Researcher: A phenylalanine on a target helix sits among the charged side chains of this site. The target is an alphaproteobacterial methylated-DNA--[protein]-cysteine S-methyltransferase, a DNA repair enzyme.

Target sequence: MNTIYNNTCIVKTKIGNFLIEIKNNKISKIFPTNTNETLPVKVAVFRLVKKEINFFLEGKITDFSFSTLLEGTNFQKKVWAIIKKIKYGKTSSYLDIANKINSSPRAVGRACSKNKCLFIVPCHRVIYSNGSIGEYVLGNNIKRYLLKMEKN

Starting minibinder: MRFEFSGSEGSARRREILEELLEAFLEYLEELRERRRSGELRDDGFIRFLVSQFMDLALSVVEKHFGRDAAEYIRSIMRREARRFYRSLR

The predicted pose of the binder on its target:
Amino acid sequence: MNTIYNNTCIVKTKIGNFLIEIKNNKISKIFPTNTNETLPVKVAVFRLVKKEINFFLEGKITDFSFSTLLEGTNFQKKVWAIIKKIKYGKTSSYLDIANKINSSPRAVGRACSKNKCLFIVPCHRVIYSNGSIGEYVLGNNIKRYLLKMEKN
Amino acid sequence: MRFEFSGSEGSARRREILEELLEAFLEYLEELRERRRSGELRDDGFIRFLVSQFMDLALSVVEKHFGRDAAEYIRSIMRREARRFYRSLR
Repeated sequence: MNTIYNNTCIVKTKIGNFLIEIKNNKISKIFPTNTNETLPVKVAVFRLVKKEINFFLEGKITDFSFSTLLEGTNFQKKVWAIIKKIKYGKTSSYLDIANKINSSPRAVGRACSKNKCLFIVPCHRVIYSNGSIGEYVLGNNIKRYLLKMEKN
Repeated sequence: MRFEFSGSEGSARRREILEELLEAFLEYLEELRERRRSGELRDDGFIRFLVSQFMDLALSVVEKHFGRDAAEYIRSIMRREARRFYRSLR
């Protein structure tokens, strides 16, 4: 039997707590929250999602097993689709992404700031052409940590 | 609990992840037992469904990261632990 999950939980990680939302058996959100962890026993998938996020943050895995359902404007989804293809340990620039979709680096940056599905949509891998790291939903210290972790 | 694995280069990282996934499985089984004792989970068929769901998802995670051979090895361990768990419900 296929189980359809439209559910949320909150998982604790080494860098803070995250709301996980699942719609139609796909992850639709991984987003920071101040709320304490909740892990419903009747939705086993959240425990595996929590484990993969922590493995990723510890540098133990380079990819994720779970499909995503990305909700946003058509432009945002185009940007996020390109970003999802940036491999672990690699980066792309805002300018390069903008050129692929006939847009501007500033518009690409705004789409990155609206990413609701952190890590799996790896907007931390998008930097300026000159190598400066830019802004990040979780702040620049975490962006630097993720980029350094992925280089090792 | 520790599980024996064999491997090549990178095997220490693989063993650690596999052990953590197996530990997560055993912890989940214990939570199900506790919720059954408390009366929150009363249907043993549903408990079996939850165990099967966890196993299927964990095997997909293992297969994604370490391939089919690792997934089959972990499947054999998880099936053995699931059988022990089901006997403990009687």

How do they meet?

Modeller: The binder's first helix covers that residue, Phe55, while its second runs along the target's Ala44 and Leu48. All structures and outcomes here are computed predictions, plausible but untested by experiment. Each variant is compared with the parent, the best design so far.

Researcher: Take E31W/K64Q. Binder Glu31 touches target Val41 and pairs with Arg47; binder Lys64 pairs with target Asp63 and touches Ser65.

Modeller: Predicted binding is greatly reduced, with no reliable placement. Losing two salt bridges may be responsible, but their shares are unclear.

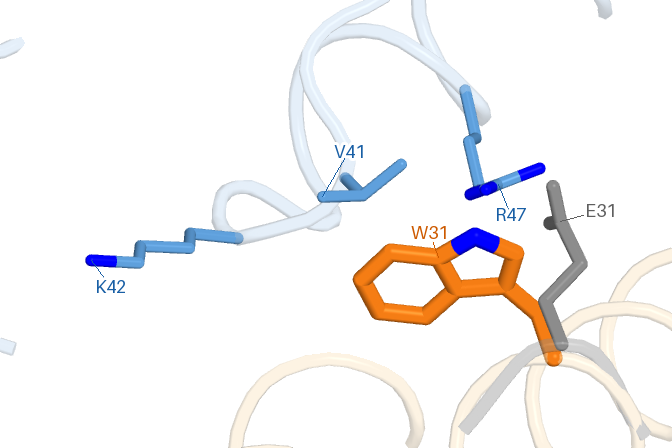
E31W near target Val41, Lys42 and Arg47, with the old side chain gray, the new one orange and the target blue. The close-ups each come from a single predicted structure, whose polar contacts are dashed; only those that persist from model to model count as bonds in the text.

Researcher: What about Q53D? Binder Gln53 rests against target Ala44 and hydrogen-bonds to its backbone.

Modeller: It is predicted to bind worse. Aspartate hardly reaches Ala44, probably being too short. Despite new contacts elsewhere, binder Tyr28 also loses its hold on target Val41 and Ala44.

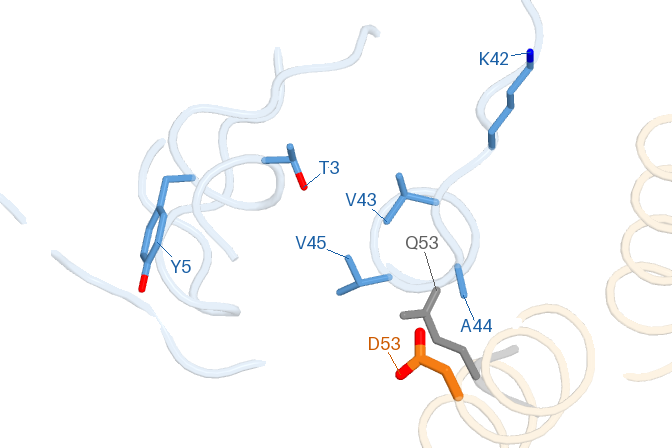
Q53D beside target Val43, Ala44 and Val45.

Researcher: And Q53I/H65F? Besides Gln53, that replaces binder His65, which hydrogen-bonds to target Glu52 and touches Ile61.

Modeller: This variant is far less likely to bind, by the model, and its position is uncertain. Neither new side chain can hydrogen-bond, which may explain it.

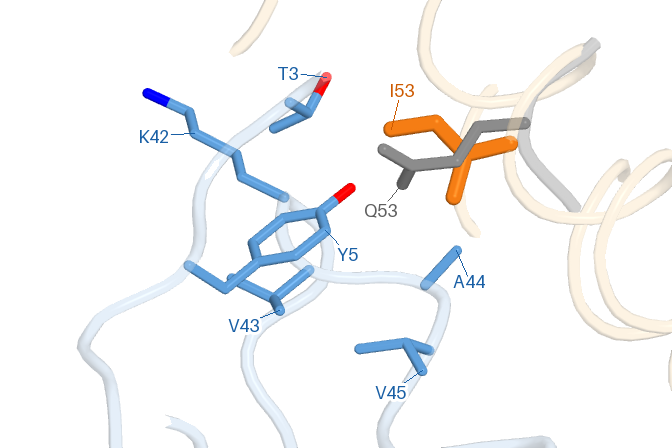
Q53I overlaid on the parent's pose, near target Val43, Ala44 and Val45.

Researcher: In E40F/F54L, binder Glu40 only grazes target Val41, while Phe54 lies against the target's Ala44, Arg47 and Leu48.

Modeller: Predicted affinity is much lower, and no convincing complex forms. Leucine may underfill the ring's space, though the loop substitution could also be costly.

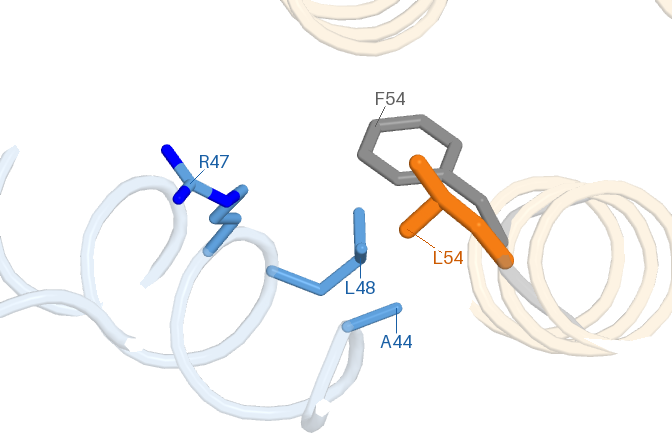
F54L overlaid on the parent's pose, with target Ala44, Arg47 and Leu48.

Researcher: How does L50Q/H65N fare? Binder Leu50 touches target Lys42, and His65 has its bond to target Glu52.

Modeller: Predicted binding is improved, making this the parent. The binder shifts: Gln50 touches target Val43 and bonds to the Ala44 backbone, while Asn65 bonds to target Thr62 and the backbone of Thr62 and Asp63. Binder Tyr28 trades target Val41 for backbone bonds at Lys42 and Ala44. Amides suit exposed backbone, a likely reason, though neither substitution is isolated.

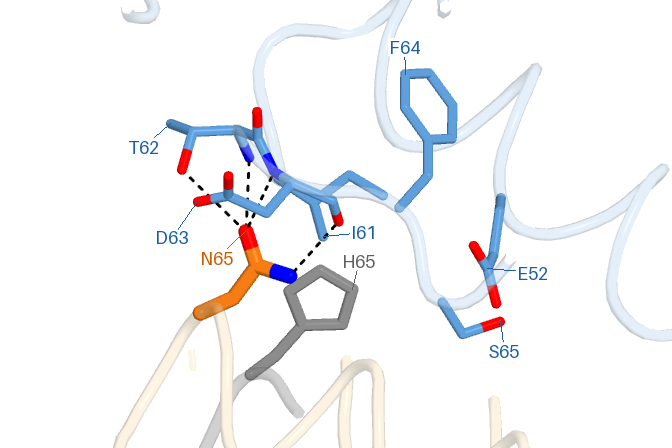
H65N among target Glu52, Ile61, Thr62 and Asp63.

Researcher: E16Q alters binder Glu16, which forms a salt bridge with target Lys60.

Modeller: It is predicted to be neutral, so the parent stays. Glutamine scarcely meets Lys60; perhaps binder Glu20, which also pairs with that lysine, suffices.

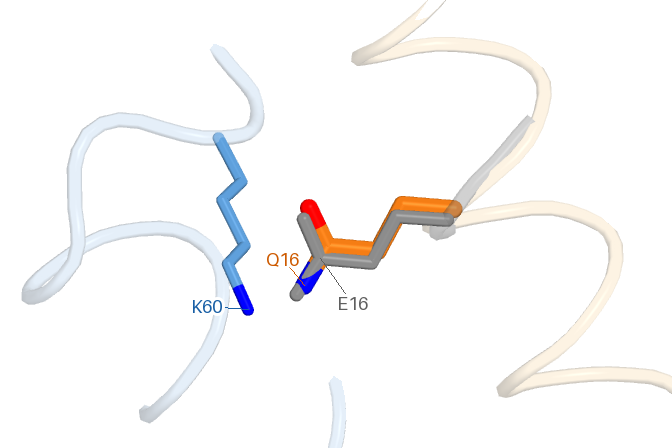
E16Q beside target Lys60.

Researcher: Consider R13N/K64L. Binder Arg13 leans on target Lys60; Lys64 now touches target Asp63 and bonds to the Phe64 backbone.

Modeller: The pair is predicted to be strongly deleterious. Asn13 makes only glancing contact, and Leu64 touches just target Ser65. Both ends may need longer polar side chains.

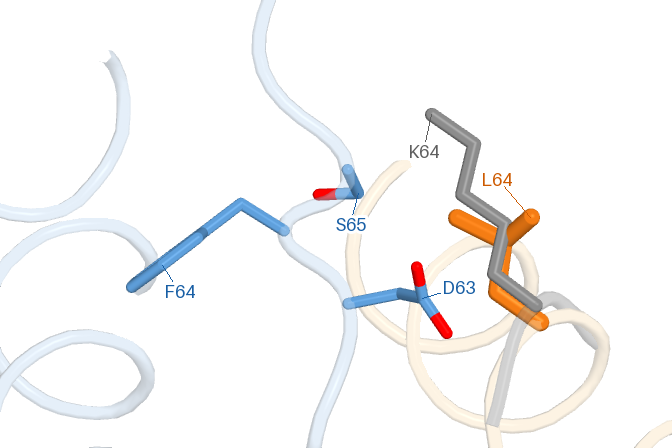
K64L near target Asp63, Phe64 and Ser65.

Researcher: What of I17M/F54A? Binder Ile17 sits against target Phe55 and Lys60, and Phe54 against target Ala44 and Leu48.

Modeller: It is predicted to bind far worse, without a dependable pose. Alanine presumably leaves a hollow where the ring was, although methionine may contribute.

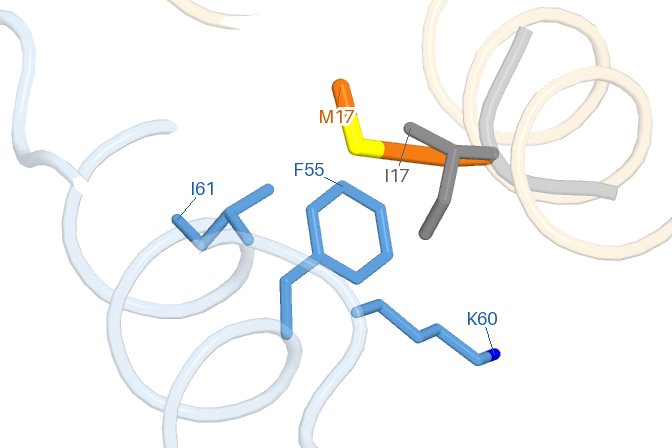
I17M near target Phe55, Lys60 and Ile61.

Researcher: N65W replaces binder Asn65, which touches target Ile61 and bonds to Thr62 and Asp63.

Modeller: Predicted binding is sharply reduced, and the binder has no clear placement. Tryptophan is probably too bulky, and cannot reproduce the amide's bonds to this loop.

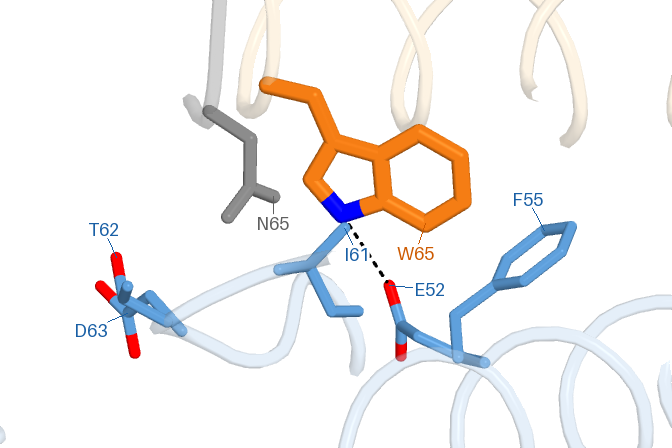
N65W with target Glu52, Ile61, Thr62 and Asp63.

Researcher: And F46H, where binder Phe46 touches target Val43?

Modeller: Predicted binding is unchanged, and the parent stands. Histidine keeps no lasting contact, while binder Arg35 gains a bond to the target's Lys42 backbone. The ring's contact seems dispensable.

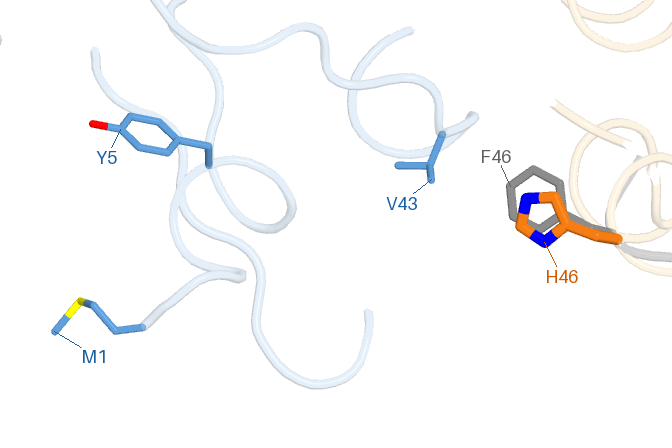
F46H near target Met1, Tyr5 and Val43.

Researcher: I17R/E20V changes two binder residues touching target Phe55. Ile17 also touches target Lys60, and Glu20 pairs with it.

Modeller: This is much less likely to bind, by the model, and no trustworthy pose emerges. Removing an acid and adding a positive charge beside Lys60 plausibly causes repulsion and disturbs the packing around Phe55.

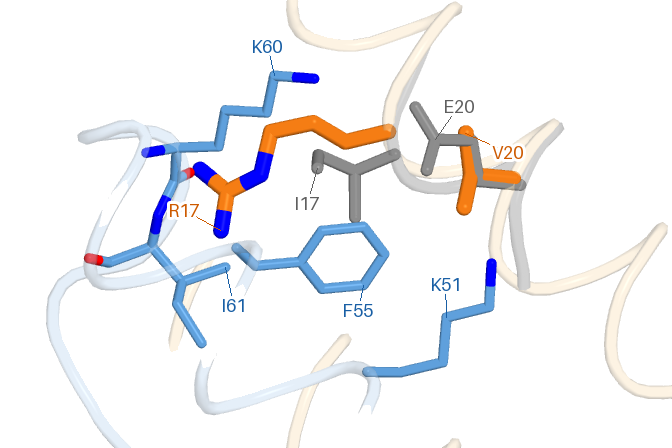
I17R/E20V overlaid on the parent's pose, with target Lys51, Phe55 and Lys60.

Researcher: In E40Y/L57Y, binder Glu40 now pairs with target Lys42, and Leu57 nestles against the target's Val45, Leu48 and Phe66.

Modeller: Predicted affinity is far lower. Tyr40 loses the salt bridge and merely brushes target Met1 and Asn2. Tyr57 keeps leucine's partners, so its contacts reveal no fault, though crowding is possible.

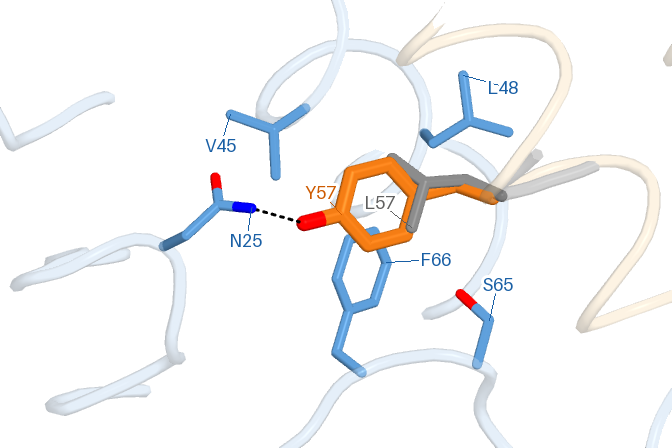
L57Y against target Val45, Leu48 and Phe66.

Researcher: What about E40F/L41S? It replaces that same Glu40, plus binder Leu41, which has no consistent target contact.

Modeller: It is predicted to bind much worse. Neither new residue holds the target, and binder Gln50 loses target Val43 and Ala44. The missing salt bridge or a reshaped binder loop could be responsible.

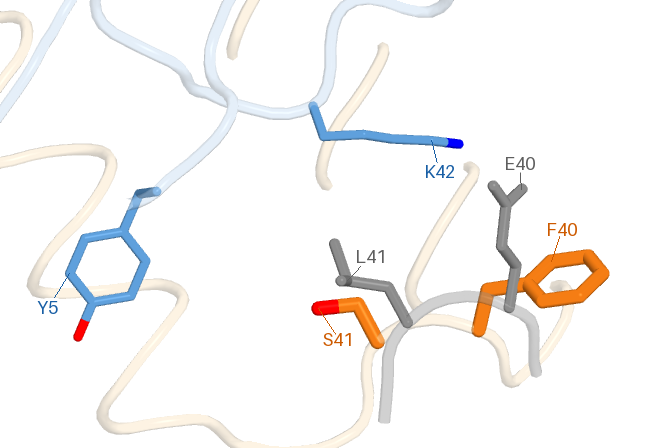
E40F/L41S near target Tyr5 and Lys42.

Researcher: Then F46Y/S60A: binder Phe46 touches target Val43, and binder Ser60 touches target Ser65.

Modeller: This is predicted to be beneficial and becomes the parent. Both new residues only skim the target, while binder Phe54 regains target Arg47. The contacts explain little, though alanine may stabilize the helix.

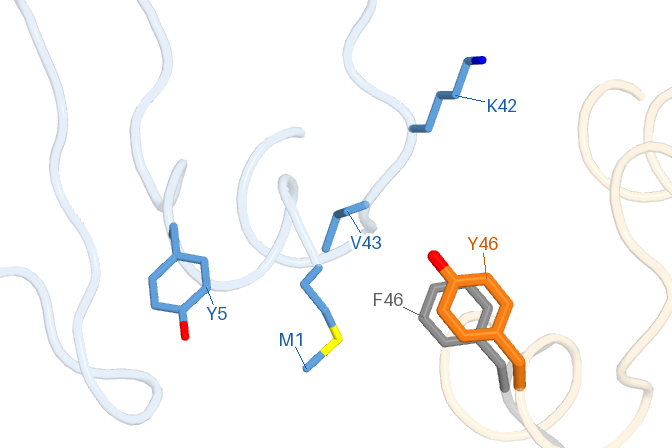
F46Y near target Met1, Lys42 and Val43.

Researcher: V61I changes binder Val61, which rests against target Glu52.

Modeller: Predicted affinity is higher, and the substitution is carried forward. Isoleucine keeps the same partner, so its extra carbon probably fills the space more snugly.

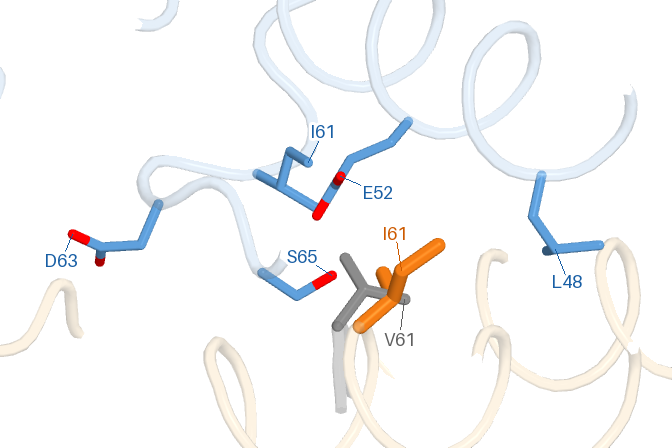
V61I near target Leu48, Glu52 and Ile61.

Researcher: How does E16Q behave in this parent, where Glu16 both touches and pairs with target Lys60?

Modeller: Predicted binding is again unchanged, and it is not kept. Glutamine makes little contact, suggesting the salt bridge is optional.

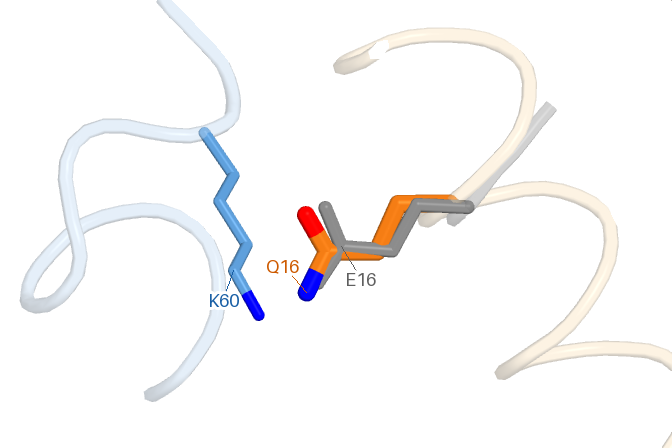
E16Q next to target Lys60.

Researcher: In F5A/K64R, binder Phe5 has no regular target contact, and Lys64 lies against target Asp63 and Ser65.

Modeller: The pair is predicted to be neutral, leaving the parent in place. Ala5 stays clear of the target, and Arg64 keeps both partners, as expected of another long, positive side chain.

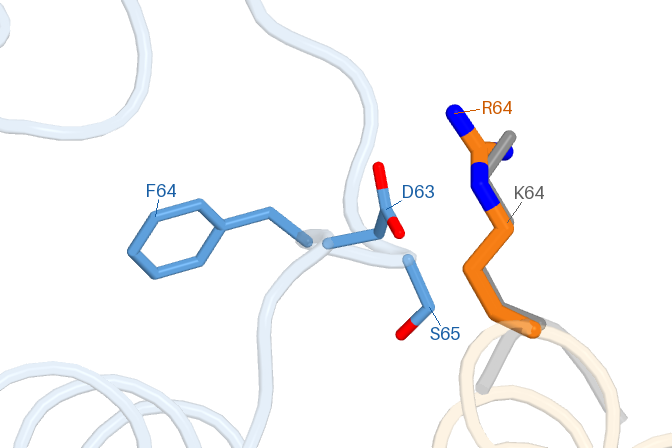
K64R beside target Asp63 and Ser65.

Researcher: And E16Q/Y28F? Glu16 pairs with target Lys60. Binder Tyr28 touches the target's Lys42, Ala44 and Arg47, bonding to the backbone of the first two.

Modeller: Predicted affinity is about the same, so neither is adopted. Gln16 again falls away from Lys60. Phe28 loses the hydrogen bonds but contacts target Val43, Ala44 and Arg47, so the ring seems to matter more than the hydroxyl.

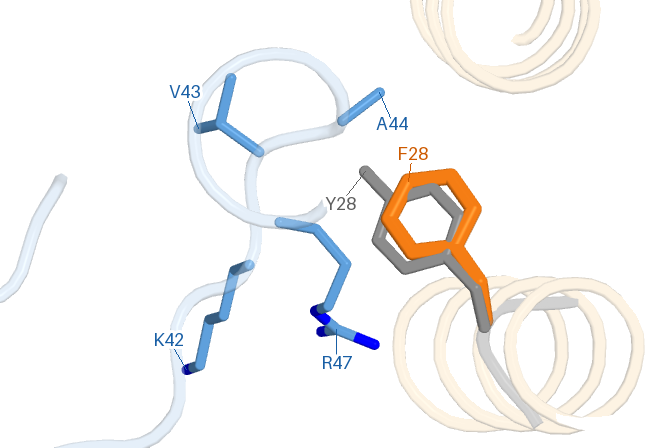
Y28F among target Lys42, Val43, Ala44 and Arg47.

Researcher: Which design comes out best?

Modeller: The one carrying F46Y/L50Q/S60A/V61I/H65N. It is predicted to bind far better than the start, with a confidently modelled interface.

Its sequence: MRFEFSGSEGSARRREILEELLEAFLEYLEELRERRRSGELRDDGYIRFQVSQFMDLALAIVEKNFGRDAAEYIRSIMRREARRFYRSLR

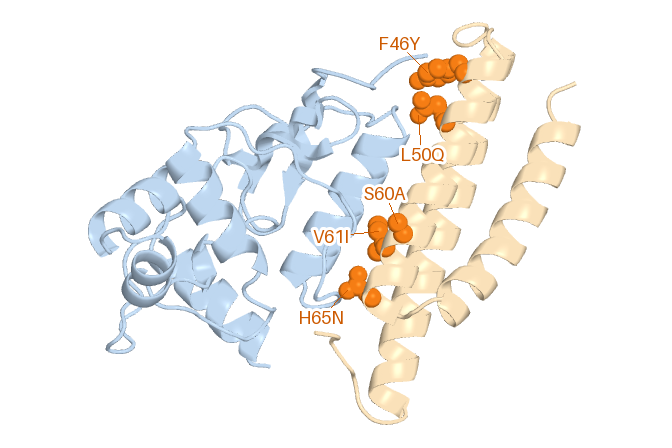
The final complex, with the target pale blue, the binder pale orange and side chains that differ from the start as orange spheres.

Researcher: What does this target want from a binder?

Modeller: The predictions favor a hydrophobic center with polar anchors. Binder Ile17 and Leu21 cover target Phe55, with Glu20 pairing to target Lys60. Binder Phe54 and Leu57 cover target Leu48 and its neighbors, a ring at binder position 28 meets target Arg47, and isoleucine is preferred over valine against target Glu52.

Around these, the predictions favor binder Gln50 and Gln53 by target Ala44, and Asn65 against the backbone of target Thr62 and Asp63. Binder position 64 accepts lysine or arginine, and the best design keeps Glu31 and Glu40 opposite target Arg47 and Lys42. Binder positions 16 and 46 look tolerant.

The clearest things to avoid in the binder are aspartate at 53 and tryptophan at 65. Shrinking Phe54, putting arginine at 17, making 64 uncharged, or placing aromatics at 31, 40 or 57 also looks unfavorable, though that evidence comes only from paired substitutions.